# Sequence changes in a minibinder against a Parcubacteria acylphosphatase

The target was acylphosphatase from the Parcubacteria group.

Target sequence: MRKKCHFYGQVQGIGFRYVANTVAEEYGLYGWVKNNKDGSVTLVIEGLNDSVQFMIDYLKKFFHENIDKVEEKDEPEERLCSFEIKYETK

Starting binder sequence: NSLISFAELDPDMTEEIALKIFDRWVKVGRELKAMDQAKRDIRKMIDAFEKNGDLEAAEELKEKLKKLN

In silico complex, binder last:
């Protein structure tokens, strides 16, 4: 399973990317997480169905107070081999 | 057990944010992960009963698993 998620709200500067990386490593998930210029966060996650779904639900509940909206989209798998934080380029 | 420095991993991380994340993990995160592990263990038990032909035990566990969602 591969999902692309957009998290909206006060989701930057709260350790979102750190927590996302920790869960991905623990559950053997691949993908990336990035802060967007509009203040939102994009997450792409790939792996076992139950683990991908758990990670998304975990982040929604963990950061509940900071998240206004989440958009989710299914994507074709790309056979990723790592999880990484993507940093903004200025 | 990863020992990656959070400042090296996420530049947004400060001591204050790390303490908030730890507090949130204690209050919420541990229970969510423990429940997920329990559900996975129950699924493994269901598979074992089905392979042994004990379909009544497997169905009973499937009903219990539904109540955890």
């Amino acid at each position: 399973m591969r999902k692309k998620c957009h998290f909206y709200g006060q989701v930057q500067g709260i350790g979102f990317r750190y927590v996302a990386n920790t869960v991905a490593e623990e559950y053997g998930l691949y993908g990336w997480v990035k802060n967007n210029k509009d203040g939102s966060v994009t997450l792409v996650i790939e792996g076992l169905n139950d683990s991908v779904q758990f990670m998304i639900d975990y982040l929604k509940k963990f950061f509940h107070e900071n998240i206004d909206k989440v958009e989710e989209k299914d994507e074709p798998e790309e056979r990723l081999c790592s999880f990484e934080i993507k940093y903004e380029t200025k | 057990n990863s020992l990656i420095s959070f400042a090296e991993l996420d530049p947004d991380m400060t001591e204050e944010i790390a303490l908030k994340i730890f507090d949130r993990w204690v209050k919420v995160g541990r229970e969510l992960k423990a429940m997920d592990q329990a559900k996975r263990d129950i699924r493994k038990m269901i598979d074992a009963f089905e392979k042994n032909g004990d379909l009544e035990a497997a169905e009973e566990l499937k009903e219990k698993l539904k109540k955890l969602n």

All structures were predicted, and every binding outcome was inferred from them rather than measured.

## 1. E8D/D36F

E8D/D36F was predicted to be neutral relative to the starting design, which was retained. Binder loop position 8 only grazed target Tyr87 with either acid. In the second helix, Asp36 had hydrogen-bonded to target Tyr27 and rested on Phe54, whereas Phe36 lay against Tyr27, Asp50 and Phe54. The added nonpolar contact may have merely offset the lost hydrogen bond.

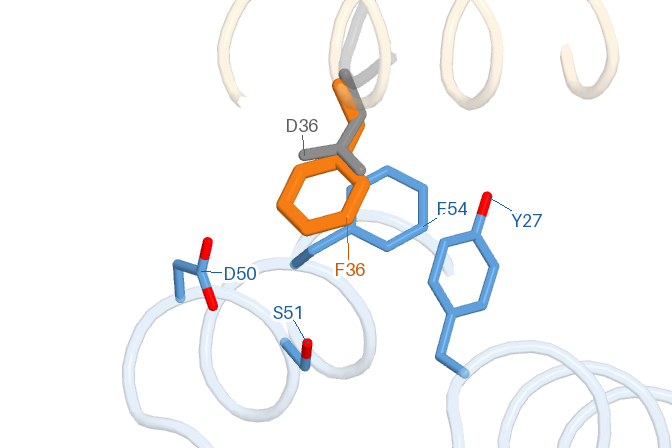
D36F beside target Tyr27, Asp50, Ser51 and Phe54, with the old side chain in gray, the new one in orange and target residues in blue. Only one of the repeated predictions is pictured each time, with dashes for its possible hydrogen bonds; the text follows the consensus of the predictions, so the two can differ.

## 2. I21V/D41H

Incorporating I21V/D41H greatly boosted predicted affinity, giving a new best design so far. In the binder's first helix, the smaller Val21 kept the hydrophobic contacts of Ile21 with target Val19 and Phe62 but no longer reached Gly15. In the second helix, His41 met target Thr22, whereas Asp41 had lacked a stable partner.

The pose also shifted. Binder Trp25 gained contact with target Val19 and Thr22, and binder Arg24 traded a hydrogen bond to the target's Lys61 backbone for one to Asn66. Binder Phe6 left target Tyr18, and the binder's Leu9 backbone lost its bond to target Tyr87. A better seating of the first helix may explain the gain, but neither change was isolated.

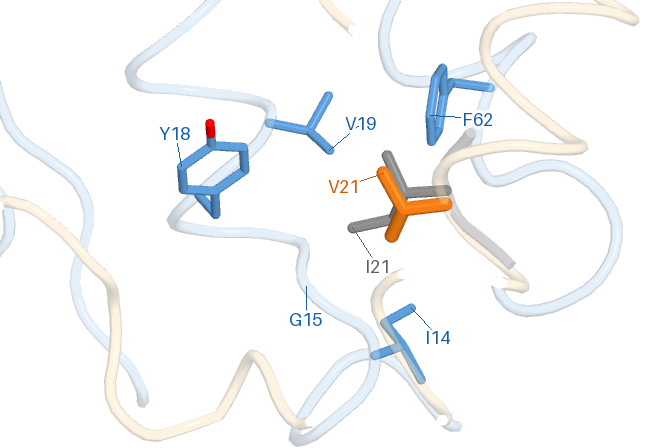
I21V among target Ile14, Gly15, Tyr18, Val19 and Phe62.

## 3. D12F/V21P/M45F

Predicted affinity after D12F/V21P/M45F was sharply reduced, and the variant was discarded. It could not be placed reliably on the target, so only the earlier contacts offered clues. Binder Asp12 had formed a salt bridge with target Arg17, which phenylalanine cannot do. Proline lacks a backbone amide hydrogen and may have distorted the helix facing target Val19 and Phe62. Binder Met45, replaced here by a rigid ring, had lain against target Tyr18.

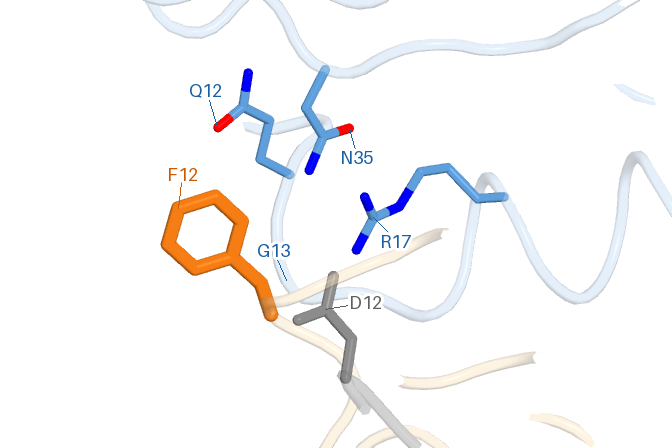
D12F, overlaid on the earlier pose, near target Gln12, Gly13, Arg17 and Asn35.

## 4. R24W/W25V/H41Y

For modelled binding, R24W/W25V/H41Y was very harmful and was not kept. No dependable pose emerged. Binder Trp25 had covered target Val19, Thr22, Val23, Tyr58 and Phe62, a largely hydrophobic patch that valine was perhaps too small to fill. The bulky rings replacing binder Arg24 and His41 could also have crowded target Phe62 and Thr22, respectively.

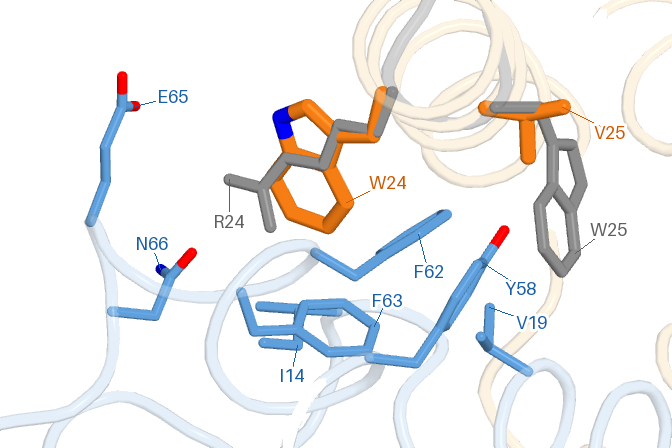
R24W/W25V, overlaid on the earlier pose, near target Val19, Tyr58, Phe62 and Asn66.

## 5. E8P/W25F

E8P/W25F was a predicted improvement and became the best design so far. Binder Glu8 had only brushed target Tyr18, and Pro8 made no persistent contact. Phe25 covered less of the target than tryptophan had, retaining Val19 and Phe62. Elsewhere, binder Gln37 gained contact with target Glu26 and Tyr27, binder Leu32 exchanged target Lys61 for Phe54, and binder Lys44 lost its salt bridge to target Glu26. The smaller ring may have let the helices settle, or proline may have stiffened the loop.

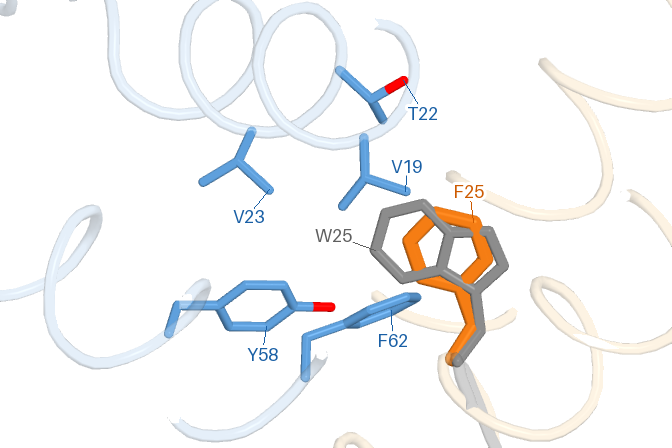
W25F against target Val19, Thr22, Val23, Tyr58 and Phe62.

## 6. A7I/R24G

Introducing A7I/R24G did not appreciably alter computed affinity, and the variant was set aside. Unlike alanine, Ile7 in the binder loop reached target Tyr18, Asn21, Thr22 and Glu25. Gly24 gave up the arginine's hydrogen bonds to target Asn66 and the Phe62 backbone, along with most of its packing on Phe62. Either gain and loss cancelled, or neither mattered much.

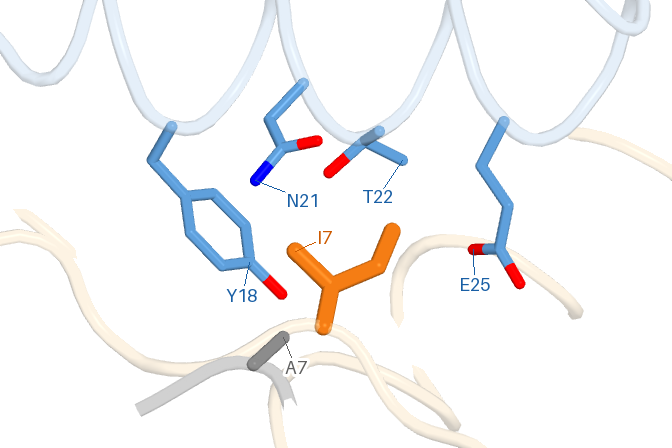
A7I near target Tyr18, Asn21, Thr22 and Glu25, with the old binder overlaid on the new pose.

## 7. A7I/K66A

Expected affinity after A7I/K66A was essentially unchanged, so neither change was carried forward. Binder Ile7 reached the same target patch, while position 66 in the third helix had no lasting target contact before or after. Because binder Arg24 was intact this time, the result suggested that the extra packing by Ile7 was worth little, and hence that losing Arg24 had cost little.

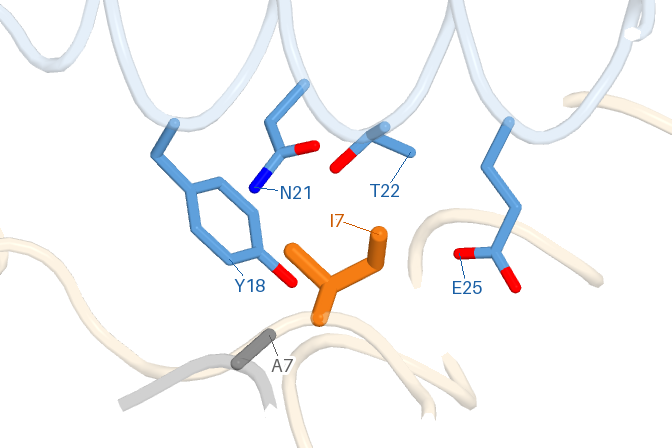
A7I beside target Tyr18, Asn21, Thr22 and Glu25.

## 8. P11G/A48L

For predicted binding, P11G/A48L was harmful and was rejected. Binder Pro11 had rested on target Tyr87, a contact that glycine lost. In the second helix, Leu48 engaged target Tyr18 more fully than alanine had, while binder Val21 lost touch with target Val19. A more flexible loop without its ring-to-ring contact was a plausible cause, although crowding by leucine could not be excluded.

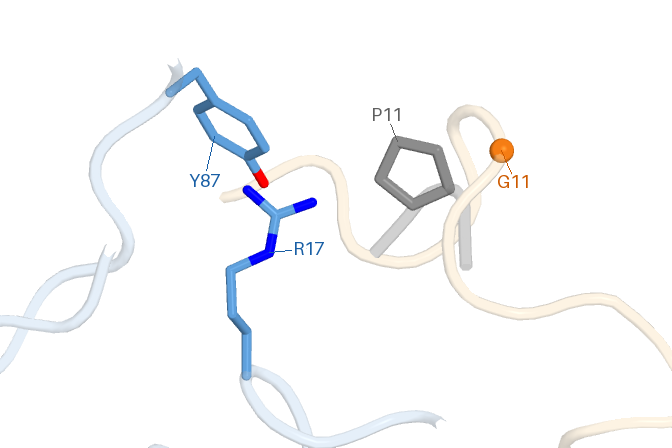
P11G near target Arg17 and Tyr87.

## 9. I4H/A7Y

I4H/A7Y amounted to a neutral change in the predictions, and the best design so far stood. Neither binder loop position held a stable target contact with its old or new side chain. Adding rings there apparently offered the interface nothing.

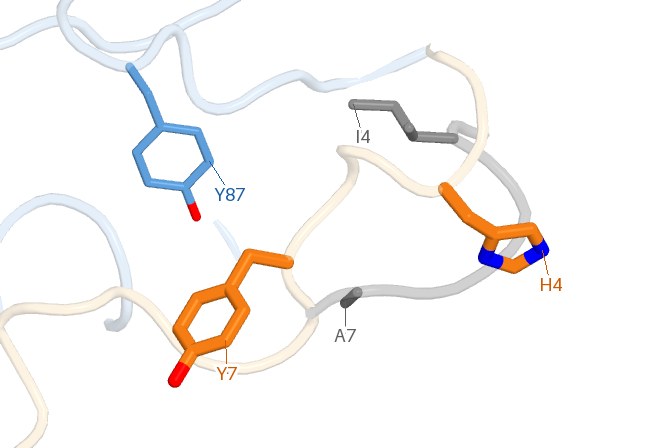
I4H/A7Y with target Tyr87, the old binder overlaid on the new pose.

## 10. I17V/H41D

Incorporating I17V/H41D left modelled affinity about the same, and the variant was not adopted. In the binder's first helix, Val17 contacted target Ile14 as isoleucine had. Asp41 still touched target Thr22 but brought a negative charge close to Glu26. Binder Lys44 regained its salt bridge to that glutamate, perhaps compensating. Binder Val21 and Phe25 lost contact with target Val19, as did binder Gln37 with target Glu26. Tolerance of the original aspartate suggested that His41 was not essential in this background.

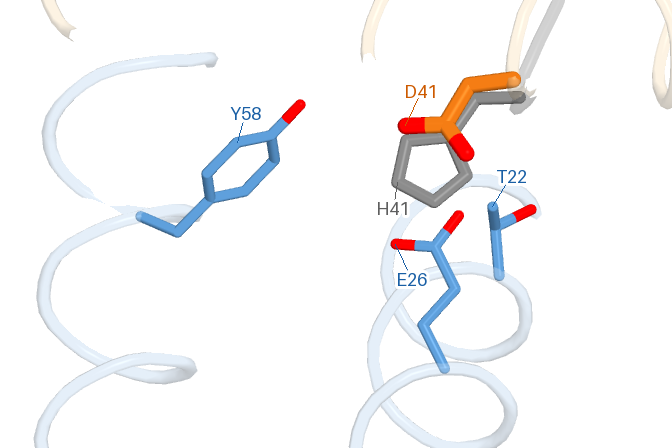
H41D near target Thr22, Glu26 and Tyr58.

## 11. M13R/Q37W

Computed affinity after M13R/Q37W fell steeply, and both changes were dropped. No trustworthy complex was obtained. Binder Met13 had lain against target Tyr18, and binder Gln37 had hydrogen-bonded to target Glu26 and Tyr27. A charge may have suited the first site poorly, and a large, rigid indole may not have fitted the polar second site.

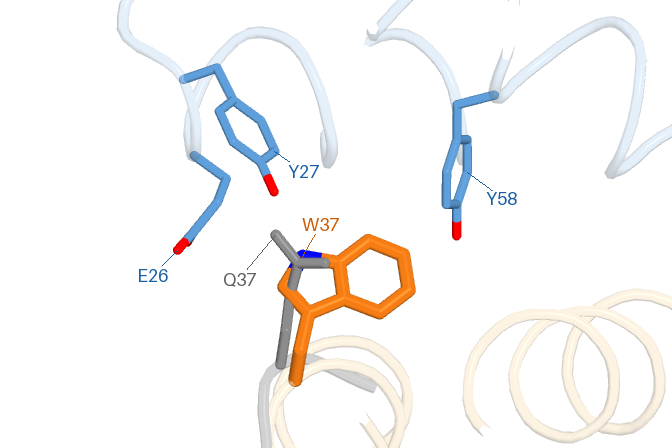
Q37W beside target Glu26, Tyr27 and Tyr58.

## 12. I17V/K27S/D47N

For predicted binding, I17V/K27S/D47N was inconsequential and was not retained. Binder Val17 again preserved the contact with target Ile14, and binder positions 27 and 47 had no regular target partner in either form. Other contacts rearranged without evident net effect: for example, binder Lys44 paired with target Glu26 while binder Gln37 stopped packing against it.

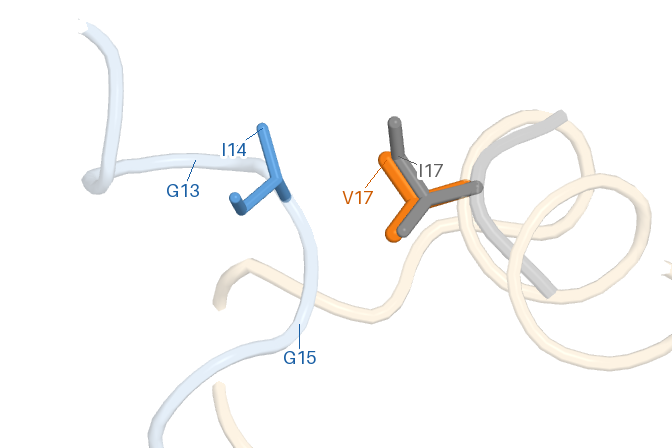
I17V next to target Gly13, Ile14 and Gly15.

## 13. I17V/Q37R/H41L

I17V/Q37R/H41L was a computed improvement and was carried forward as the best design so far. Binder Arg37 kept the glutamine's hydrogen bond to target Tyr27 and replaced the one to Glu26 with a salt bridge. Binder Leu41 lay against target Glu26, whereas histidine had touched Thr22, and binder Lys44 also paired with the glutamate.

Val17 still contacted target Ile14 and had already appeared in neutral variants, so the gain more likely arose in the second helix. Better charge complementarity around target Glu26 was a reasonable explanation, although the contributions of Arg37 and Leu41 were not separated.

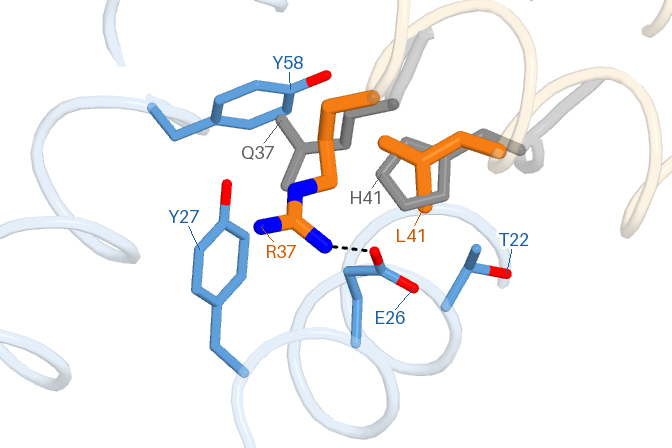
Q37R/H41L facing target Thr22, Glu26, Tyr27 and Tyr58.

## 14. V21L/F25W/M45F

Introducing V21L/F25W/M45F greatly reduced predicted affinity, and the variant was discarded. Binder Leu21 added target Phe63 to its contacts, Trp25 added target Tyr18 and Val19, and Phe45 stayed against target Tyr18 but lost the backbone hydrogen bond to it. Binder Asp10 lost its packing on target Arg17 and its hydrogen bond to Tyr87, and binder Leu32 left target Phe54. The combined bulk at the centre may have disturbed the edges of the interface, outweighing even a new salt bridge from binder Lys27 to target Glu65.

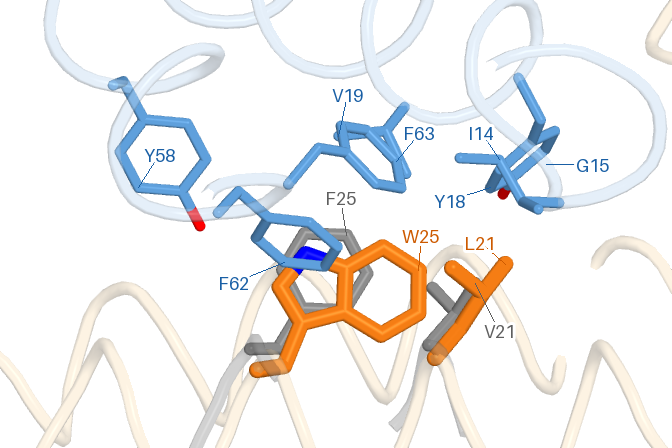
V21L/F25W among target Tyr18, Val19, Phe62 and Phe63.

## 15. D12W/L32Q/R37A

Modelled affinity after D12W/L32Q/R37A was much lower, and none of the changes was kept. Binder Trp12 still touched target Gly13 but lacked the aspartate's hydrogen bond to that backbone and its salt bridge to Arg17. Binder Leu32 had nestled against target Phe54, Tyr58 and Lys61, whereas polar Gln32 only skimmed the aromatic rings. Ala37 scarcely reached target Glu26 and Tyr27. Any of these losses could have contributed.

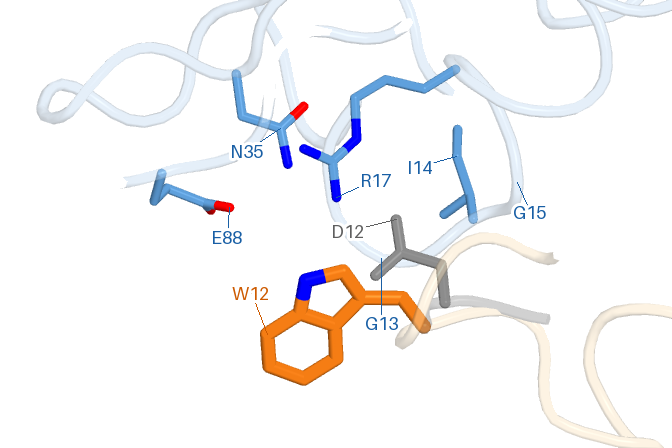
D12W near target Gly13, Arg17 and Asn35.

## 16. D10G/R37K

For computed binding, D10G/R37K was detrimental and was rejected. Binder Asp10 had formed a salt bridge with target Arg17, touched Ile85 and hydrogen-bonded to Tyr87, while glycine kept only a glancing contact with Tyr87. Binder Lys37 preserved the salt bridge to target Glu26 but lost Tyr27. The decline could have reflected the missing loop acid, the absence of arginine's broad hydrogen-bonding group, or both.

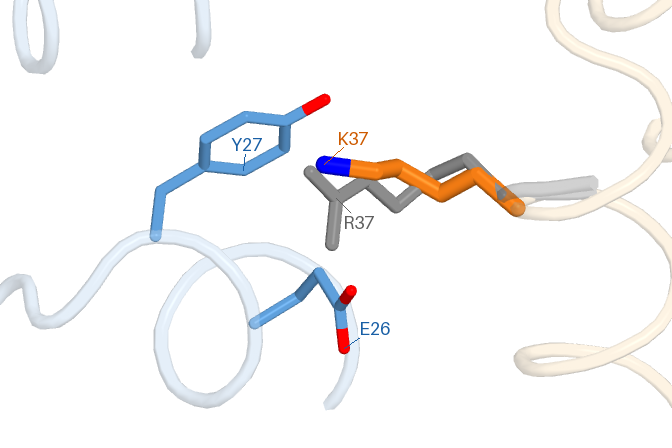
R37K beside target Glu26 and Tyr27.

## 17. D12Q/M13V

D12Q/M13V was a predicted setback and was not adopted. Binder Gln12 kept the hydrogen bond to the target's Gly13 backbone but offered Arg17 a hydrogen bond in place of a salt bridge. Val13 contacted target Tyr18, as methionine had. Nearby, binder Asp10 lost its packing on target Arg17 and its bond to Tyr87. Loss of the charge probably mattered, although the branched valine may also have reshaped the loop.

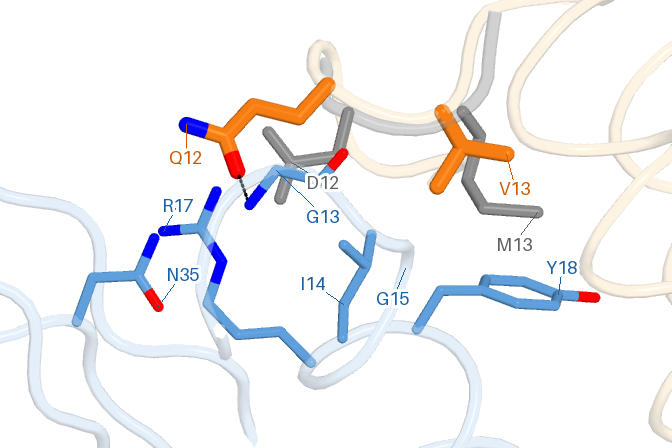
D12Q/M13V near target Gly13, Arg17, Tyr18 and Asn35.

## Final design and what the predictions favored

The best design overall was variant 13, which was predicted to bind far better than the starting design and differed from it by E8P/I17V/I21V/W25F/Q37R/D41L.

Final binder sequence: NSLISFAPLDPDMTEEVALKVFDRFVKVGRELKAMDRAKRLIRKMIDAFEKNGDLEAAEELKEKLKKLN

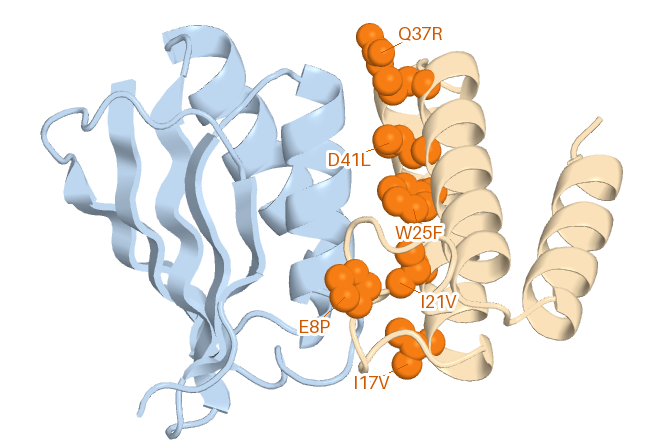
The final complex, with the target in pale blue, the binder in pale orange and side chains that differ from the start as orange spheres.

Because changes were always made in groups, preferences at single positions remained inferences. The predictions favored a compact hydrophobic centre between oppositely charged flanks. On one flank, the binder loop presented the acids Asp10 and Asp12 to target Arg17, while Pro11 and Met13 supplied nonpolar contact to target Tyr87 and Tyr18, respectively. In the centre, binder Val21, Phe25, Val28 and Leu32 covered the target surface formed by Val19, Phe54, Tyr58 and Phe62, and binder Met45 met target Tyr18. On the other flank, binder Arg37, Arg40 and Lys44 gathered positive charge around target Glu26, with Arg37 also hydrogen-bonding to target Tyr27.

The predictions thus favored keeping both loop acids, a small branched residue at binder position 21, phenylalanine at 25, a hydrophobic residue at 32 and arginine at 37. They disfavored variants that put glycine at 10 or 11, replaced Met13 or Met45, placed proline at 21, shrank 25 to valine, put tryptophan or alanine at 37, or enlarged several central side chains at once. Additional contact alone, as at binder position 7, brought no predicted benefit.